# Antibody mutations at the surface of a glutaredoxin-like protein

The binder covers a patch of helices and loops on a glutaredoxin-like protein from Dermabacteraceae. The patch includes a cysteine-bearing loop that runs into a helix, a second helix rich in charged side chains, and neighbouring loops that expose isoleucine, tyrosine and arginine. The binder is an antibody Fv, numbered sequentially along each chain. All structures and binding effects here come from computation, and none has been measured in an experiment.

Target sequence: MTPPEGSAEPGLVSSSGARIVLLERPGCHLCEEAAEVVSRVAALTGEEVERVNIEANDELARRWSIEIPVVAVDGDVVAVYRVNEEELKAALVRGLRRPNPLFGAAARIFRRG

Starting design: VH: EVQLVQSGAEVKKPGASVKVSCKASGYTSTSYLIHWVRQAPGQGLEWIGYIEPKFGDATYRRKFQGRVTMTADTSTSTVYMELSSLRSEDTAVYYCARSLDSSGHYGMDYWGQGTLVTVSS VL: DVQVTQSPSSLSASVGDRVTITCRSSQSISTGNGIDFLSWYLHKPGKAPQLLIYEASIRYSGVPDRFSGSGSGTDFTLTISSLQPEDFATYYCQQYRGGTVTFGQGTKVEIK

Predicted complex (target, then binder):
């Protein structure tokens, strides 16, 4: 089996062309906190955000149900559970640079043992 | 209002099985994990496992692996915990509890009333 | 499995006292991005447990502000700033890291 990459995971690439994707679910307080950070960075940078409710799609819900919120930039995961403003800004400037080692590899490993 | 209502008390003999139900109301039950936690007389709280009701996927504490089965009936918003090969040490009050946050977050904010299971030889 | 150990196992206090309960985990239950996977519960005989604190320091809705939580990593504290008669109970910490849950053994708080 090929190693998983962020771009192979469901939901990380915006259908509307937004560079920032937020995967979330209703009733998720961490998601509300992440949305505040993401909205502030989007306003400062002029970038668009697509907010995706994972409950709308069984594939998304099954994949992400205990790993939300997820913040992705250009199809790559940059944060899980919490995101800080500086981290998100850096990801937008660098584009599709390397995934942050703490978020990409560690997050996938914990769910799929 | 969120409620979790459990089935009534059970008396069982060693070697039997028990199946406890937990019916959810007042929220979208498929969006939240349901945990099972027990307390034996004079003991603390002991986690058994959880189920993700939408998909029927369950995770069990290693101690209970092979003796516990959790299932969900989404059409009735009910989850079940079945414990087999009962021993006297399984005498306890069994609780179901909902995850705090639909992210699968770890706090358990709403609890059922508890179901006493007595295993007597 | 991550184990959590509470201290003390029991204590006696008077109404109005400050009460401090500690919870120590066998390994870090904090993520690199600042999530502390620890909750605190109040439990009275014959009743279901009640959530007090989640993420180590966040008070659950409706919980009086005399309850506060602090700590990170392996060492966590629940503080009751001014003990009330209704606070006589057993308190449990609960960790969740790595997909499983462990409760502490409990701390029984008795009113003098």
């Amino acid at each position: 089996m090929t190693p998983p990459e962020g771009s192979a995971e469901p939901g990380l690439v915006s259908s509307s062309g937004a560079r920032i994707v937020l995967l979330e679910r209703p009733g998720c307080h961490l998601c509300e906190e992440a949305a505040e950070v993401v909205s502030r960075v989007a306003a400062l940078t002029g970038e668009e955000v697509e907010r995706v409710n994972i409950e709308a799609n069984d594939e998304l819900a099954r994949r992400w149900s205990i790993e939300i919120p997820v913040v992705a930039v250009d199809g790559d995961v940059v944060a899980v559970y919490r995101v800080n403003e500086e981290e998100l800004k850096a990801a937008l400037v660098r584009g599709l640079r390397r995934p942050n080692p703490l978020f990409g590899a560690a997050a996938r490993i914990f769910r799929r043992g | 209002e969120v409620q979790l209502v459990q089935s009534g008390a059970e008396v069982k003999k060693p070697g039997a099985s028990v199946k406890v139900s937990c019916k959810a109301s007042g929220y979208t039950s498929t969006s939240y994990l349901i945990h099972w936690v027990r307390q034996a007389p004079g003991q603390g709280l002991e986690w058994i496992g959880y189920i993700e009701p939408k998909f029927g996927d369950a995770t069990y504490r290693r101690k209970f692996q092979g003796r516990v089965t959790m299932t969900a009936d989404t059409s009735t918003s009910t989850v079940y915990m079945e414990l087999s090969s009962l021993r006297s040490e399984d005498t306890a009050v069994y609780y179901c509890a909902r995850s705090l946050d639909s992210s699968g977050h770890y706090g358990m904010d709403y609890w059922g009333q508890g179901t006493l299971v007595t295993v007597s030889s | 499995d991550v184990q959590v150990t509470q201290s003390p196992s029991s204590l006696s206090a008077s109404v109005g006292d400050r009460v401090t309960i500690t919870c120590r985990s066998s390994q870090s239950i904090s993520t690199g991005n600042g999530i502390d996977f620890l909750s605190w519960y109040l439990h009275k005989p014959g009743k279901a447990p009640q959530l007090l604190i989640y993420e180590a320091s966040i008070r659950y809705s409706g919980v009086p502000d005399r309850f506060s939580g602090s700590g990170s990593g392996t060492d966590f504290t629940l503080t009751i700033s001014s003990l009330q008669p209704e606070d006589f109970a057993t308190y449990y910490c609960q960790q969740y890291r790595g997909g499983t849950v462990t409760f502490g053994q409990g701390t029984k708080v008795e009113i003098k």

At the start, heavy CDR-H2 meets the charged helix, with salt bridges from heavy K54 to target E55 and D58 and from heavy D57 to target R62. CDR-H3 lies along target R25 to H29, while CDR-L1 reaches target Y81 and R82. Each step mutates the running best, which is initially the starting design, and is compared with it.

1. Q: Heavy D101 in CDR-H3 rests against target C28 and H29, hydrogen bonding to both the backbone and side chain of H29. What does heavy D101->E do? A: Predicted affinity is lower, and the mutation is dropped. The variant cannot be placed reliably on the target. Since glutamate keeps the charge, its extra length may be what suits this site poorly.

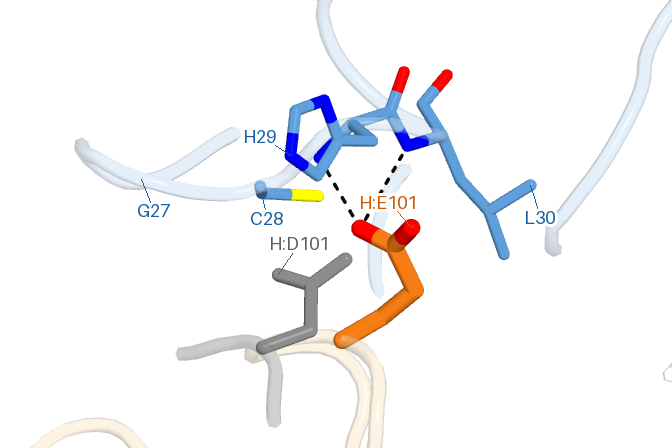
Heavy D101->E beside target C28 and H29, with the old side chain gray, the new one orange and target residues blue. Only one of the repeated predictions is pictured each time, with dashes for its possible hydrogen bonds; only those that persist from model to model count as bonds in the text.

2. Q: What if heavy D101->S puts a short, neutral side chain at the same contact with target C28 and H29? A: This also lowers predicted affinity, so aspartate stays. The new contacts are uncertain. A carboxylate is a good partner for backbone NH groups at the start of a helix, and serine probably cannot fill that role.

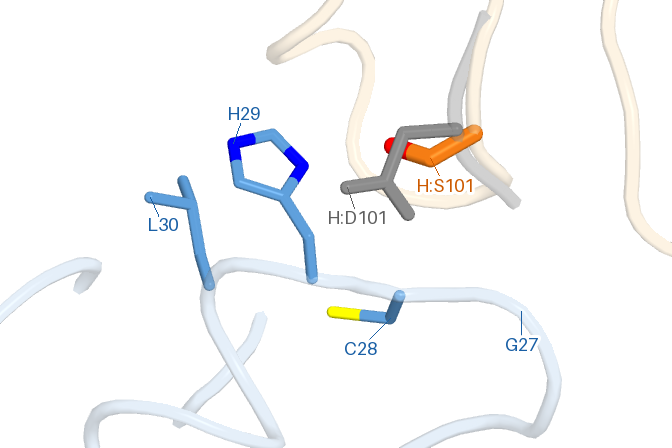
Heavy D101->S laid onto the earlier design's pose, near target C28 and H29.

3. Q: Light I35 in CDR-L1 lies against target Y81 and R82. How does light I35->L fare? A: Predicted affinity is higher, and this becomes the running best. Leucine keeps the contact with target Y81, while light N33 now leans on target R82 and the backbone of light G34 hydrogen bonds to it. Light N33 loses its bond to the target V80 backbone. Moving the side chain's branch point may let the loop settle more comfortably.

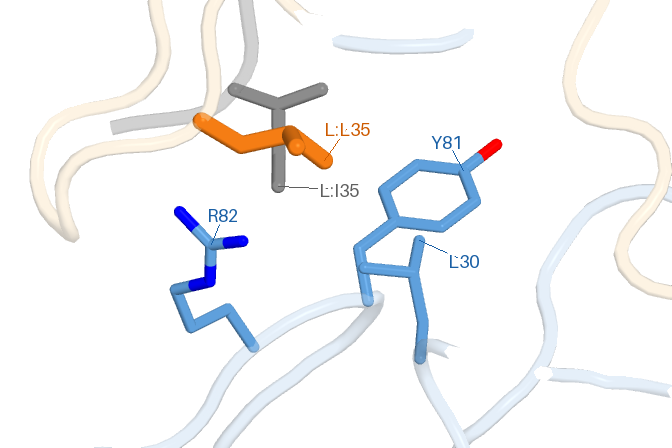
Light I35->L with target L30, Y81 and R82.

4. Q: With light L35 in place, heavy D101 still touches target C28 and bonds to H29. What does heavy D101->S do in this setting? A: Predicted affinity is far lower, and the running best stands. No dependable structure emerges. Taken together, the mutations at this position suggest that both the charge and the reach of aspartate matter.

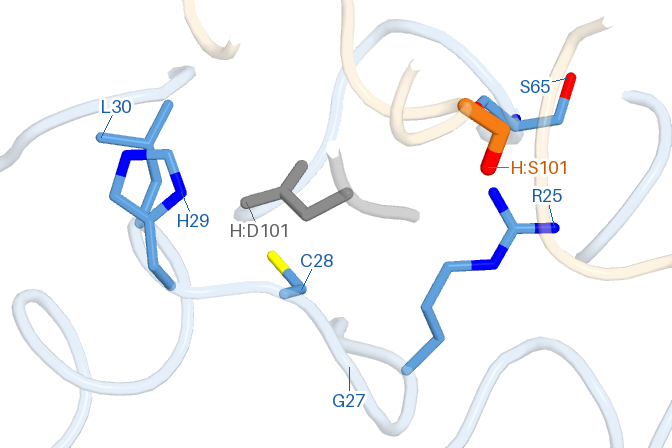
Heavy D101->S laid onto the earlier design's pose, among target R25, C28, H29 and S65.

5. Q: Heavy S103 in CDR-H3 contacts target C28 and I68. What follows from heavy S103->M? A: The variant has lower predicted affinity and is set aside. Its placement is too uncertain to read contacts from. Methionine could in principle suit these nonpolar neighbours, but it may be too long for the space.

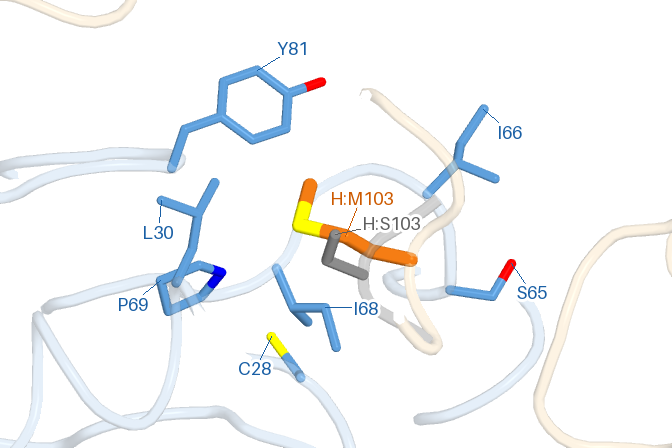
Heavy S103->M with target C28, I66 and I68.

6. Q: Light N33 in CDR-L1 touches target R82 and hydrogen bonds to its backbone. What is the effect of light N33->E? A: Predicted affinity is about the same, so asparagine is retained. Glutamate still touches target R82, but loses the backbone bond and sits near the negative charge of target E87. These apparent drawbacks do not explain the even result.

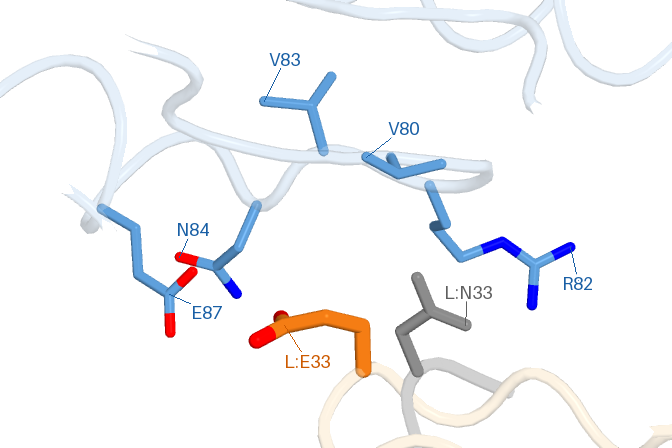
Light N33->E near target R82, N84 and E87.

7. Q: Light T31 in CDR-L1 makes no lasting contact with the target. What happens with light T31->Y? A: Predicted affinity is far higher, and the mutation joins the running best. The new ring rests against target Y81. In CDR-H3, heavy H105 gains contact with target I66 and a hydrogen bond to its backbone, and heavy Y106 meets target L30. Tyrosine probably spans a gap that threonine cannot, and may help seat the heavy loop too.

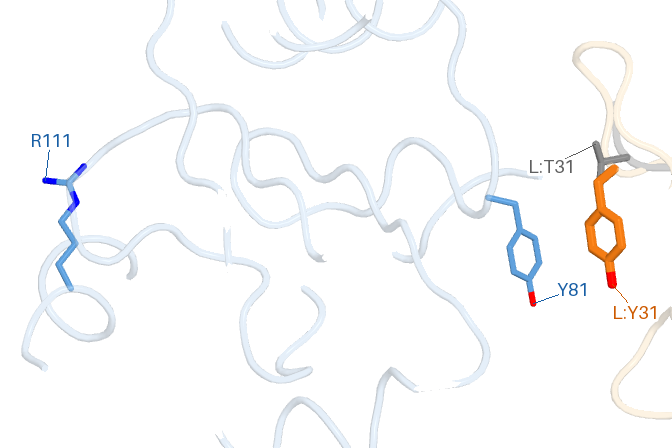
Light T31->Y with target Y81 and R111.

8. Q: Heavy Y32 in CDR-H1 only grazes target G27. How does heavy Y32->R compare? A: It gives higher predicted affinity and is carried forward. Arginine itself finds no consistent partner on the target. Heavy Y106 gains a hydrogen bond to target H29 and leaves L30, while heavy S103 eases away from target C28. The benefit may be indirect, as the contacts offer no clear explanation.

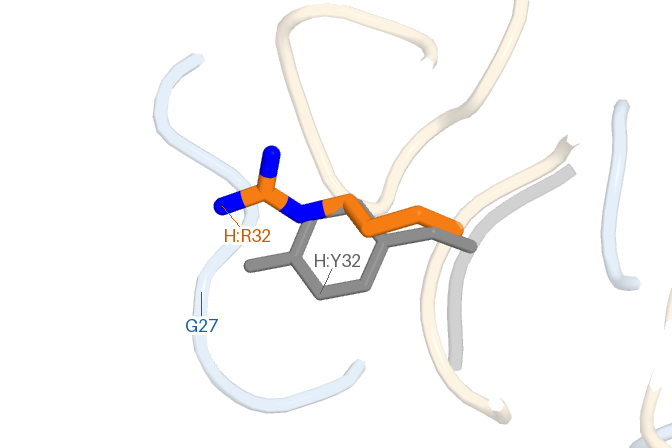
Heavy Y32->R beside target G27.

9. Q: Light Y31 sits against target Y81. What does light Y31->D bring? A: Predicted affinity is far lower, so tyrosine stays. Aspartate hardly reaches target Y81. Heavy H105 also loses that residue and heavy Y106 loses target H29, although heavy S103 regains target C28. Like threonine, aspartate seems to lack the broad surface needed to cover the target's ring.

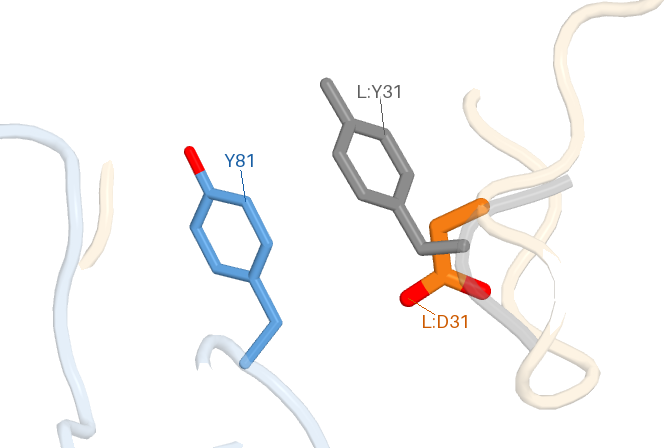
Light Y31->D beside target Y81.

10. Q: Heavy H105 touches target I66 and Y81 and hydrogen bonds to the I66 backbone. What comes of heavy H105->K? A: The result is far lower predicted affinity, and histidine is kept. Lysine holds on to target Y81 but loses both interactions with I66, while heavy Y106 picks up target L30. A compact ring likely supplies packing and a well-aimed hydrogen bond together, which a flexible chain struggles to do.

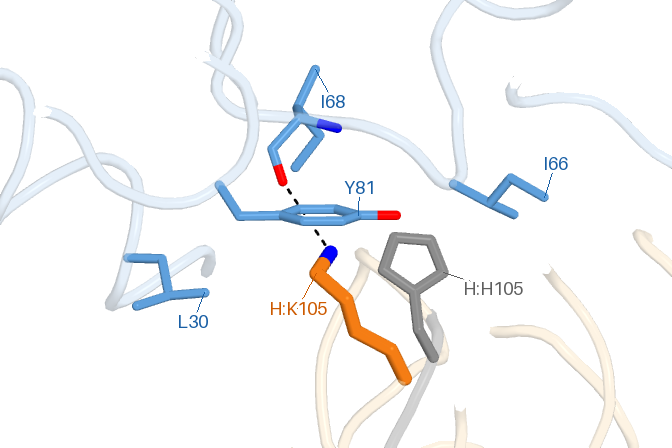
Heavy H105->K near target I66 and Y81, with the old binder laid onto the new pose.

11. Q: Light Y96 in CDR-L3 brushes target I66 and Y81. What happens when light Y96->F removes its hydroxyl? A: Predicted affinity is lower, leaving the running best as it is. Phenylalanine has no persistent target contact. The hydroxyl may support the edge of the interface or nearby binder loops, though such faint contacts cannot settle the cause.

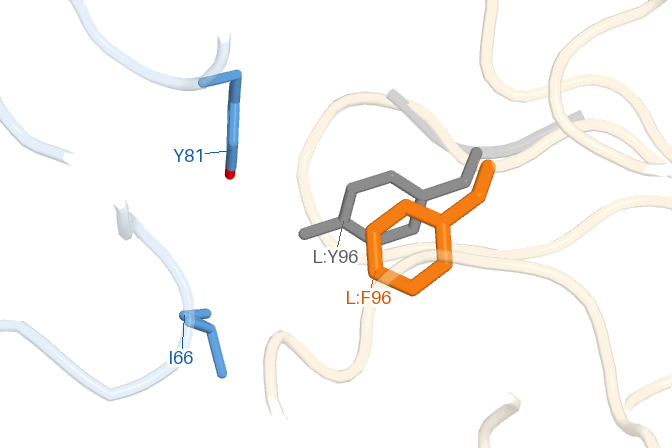
Light Y96->F with target I66 and Y81.

12. Q: Light F37 in CDR-L1 nestles against target L30 and Y81. How does light F37->I fare? A: Predicted affinity falls far lower, and the mutation is discarded. Isoleucine keeps neither contact, although heavy S103 again meets target C28. Being hydrophobic is apparently not enough here, since the shorter, branched side chain lacks the ring's reach.

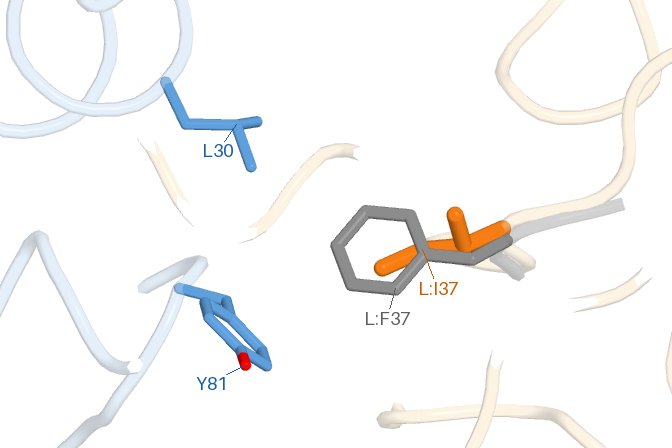
Light F37->I with target L30 and Y81.

13. Q: Light F37->Y adds a hydroxyl to the ring that contacts target L30 and Y81. What is the result? A: Here too predicted affinity is far lower, so phenylalanine remains. The modelling gives no trustworthy arrangement for this variant. The hydroxyl may crowd the site or be buried without a partner, which together with the isoleucine result suggests a closely fitted nonpolar space.

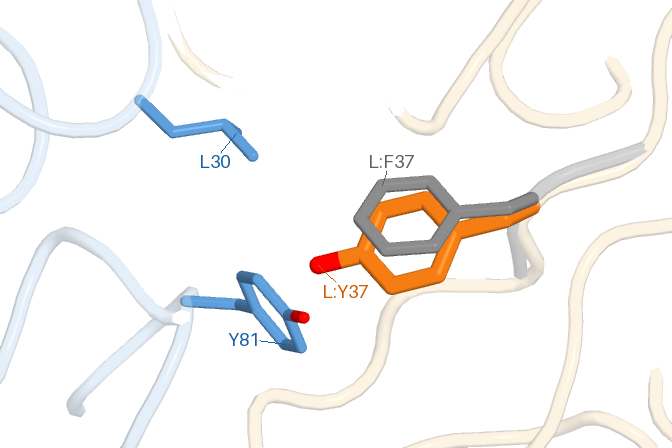
Light F37->Y laid onto the earlier design's pose, beside target L30 and Y81.

14. Q: Heavy S102 in CDR-H3 hydrogen bonds to the backbone of target P26, G27 and C28, and its own backbone bonds to target R25 and G27. What does heavy S102->L do? A: It lowers predicted affinity and is not kept. Leucine touches target R25 and G27 and preserves the bond to R25, but the other bonds disappear. Heavy D101 also loses target C28 and its bond to the H29 backbone. Serine's small hydroxyl probably holds the two loops in register.

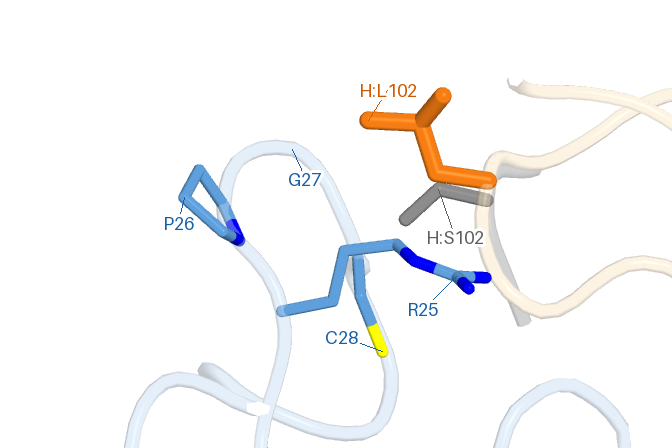
Heavy S102->L along target R25, P26, G27 and C28.

15. Q: In the running best, light L35 contacts target L30, Y81 and R82. What about light L35->D? A: Predicted affinity is far lower, and leucine stays. The new contacts cannot be assigned with confidence. Despite the nearby arginine, this site seems to favor a well-shaped nonpolar group, and aspartate would be costly to strip of water.

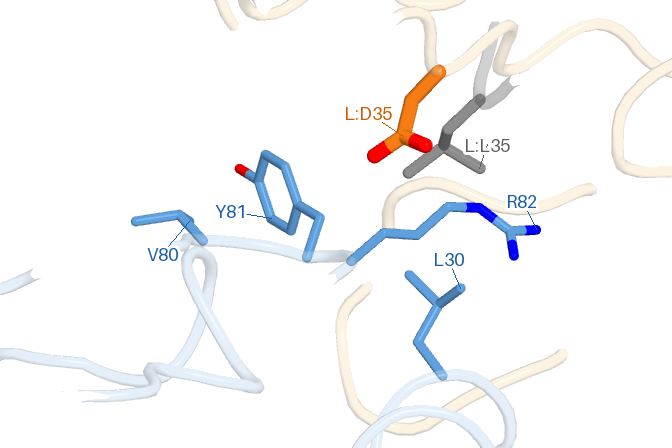
Light L35->D among target L30, Y81 and R82.

16. Q: Heavy S103 now only skims target C28, L30, S65, I66 and I68. How does heavy S103->P compare? A: Predicted affinity comes out lower, so serine is retained. Proline presses against target R25, S65 and I66, and light E55 gains contact with target H29. However, heavy S102 loses its bonds to target R25 and P26, and heavy D101 loses target C28. Added bulk, as with methionine, may disturb the loop, and proline also constrains its backbone.

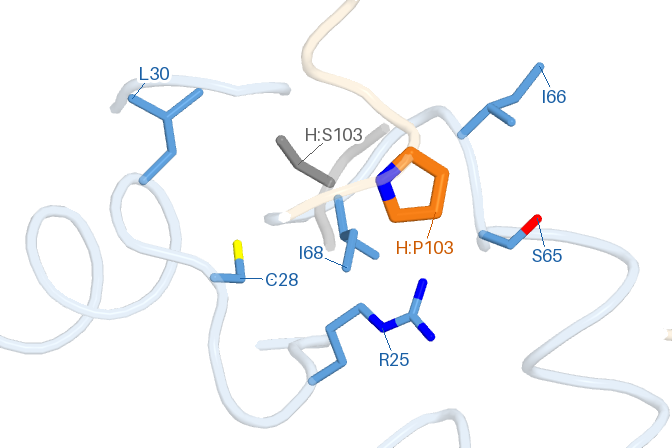
Heavy S103->P with target R25, C28, S65 and I66.

17. Q: Heavy Y50 in CDR-H2 makes only glancing contact with target I66. What follows from heavy Y50->M? A: Predicted affinity is essentially unchanged, and the running best stands. Methionine contacts target F110, near the C terminus, as do heavy L33, E52 and D57. These added contacts bring no evident benefit, perhaps because that end of the target is only loosely positioned.

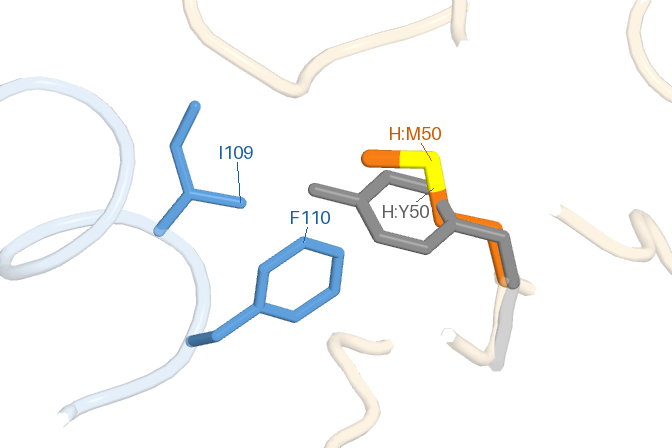
Heavy Y50->M near target I109 and F110, with the old binder laid onto the new pose.

The best design overall carries light I35->L + light T31->Y + heavy Y32->R. Its predicted affinity is far higher than that of the starting design, and its interface is modelled with moderate confidence.

Final design: VH: EVQLVQSGAEVKKPGASVKVSCKASGYTSTSRLIHWVRQAPGQGLEWIGYIEPKFGDATYRRKFQGRVTMTADTSTSTVYMELSSLRSEDTAVYYCARSLDSSGHYGMDYWGQGTLVTVSS VL: DVQVTQSPSSLSASVGDRVTITCRSSQSISYGNGLDFLSWYLHKPGKAPQLLIYEASIRYSGVPDRFSGSGSGTDFTLTISSLQPEDFATYYCQQYRGGTVTFGQGTKVEIK

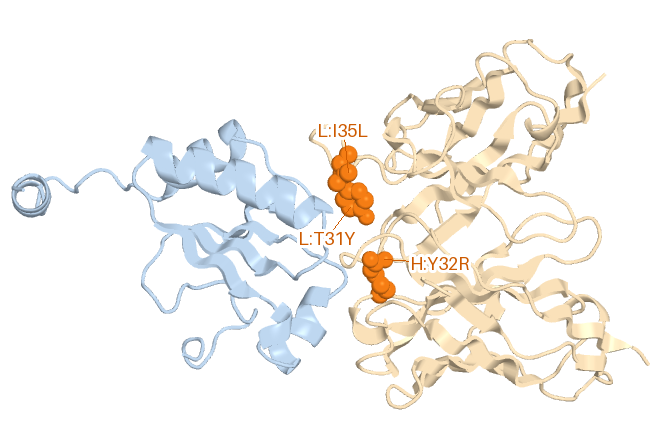
The whole final complex, with the target pale blue, the binder pale orange and the side chains that differ from the start as orange spheres.

Against this target, the predictions favor rings and nonpolar side chains around target Y81 and L30. That means tyrosine at light 31, leucine at light 35 and phenylalanine at light 37, with histidine at heavy 105 linking target Y81 to I66. Along target R25 to H29 they favor short polar residues: aspartate at heavy 101 and serine at heavy 102 for hydrogen bonds, followed by a small serine at heavy 103. Arginine at heavy 32 and tyrosine at light 96 are also preferred, for less evident reasons. The salt bridges from heavy K54 and D57 and the packing of heavy F55 on the charged helix persist in the final model, though no step tests them.

Light 33 and heavy 50 each tolerate the one replacement tried. The predictions argue against aspartate beside target Y81, a flexible lysine at heavy 105, and added bulk at heavy 101 to 103. They also caution against assuming that a similar side chain will do, since one extra methylene at heavy 101 or one extra hydroxyl at light 37 is enough to lower predicted affinity.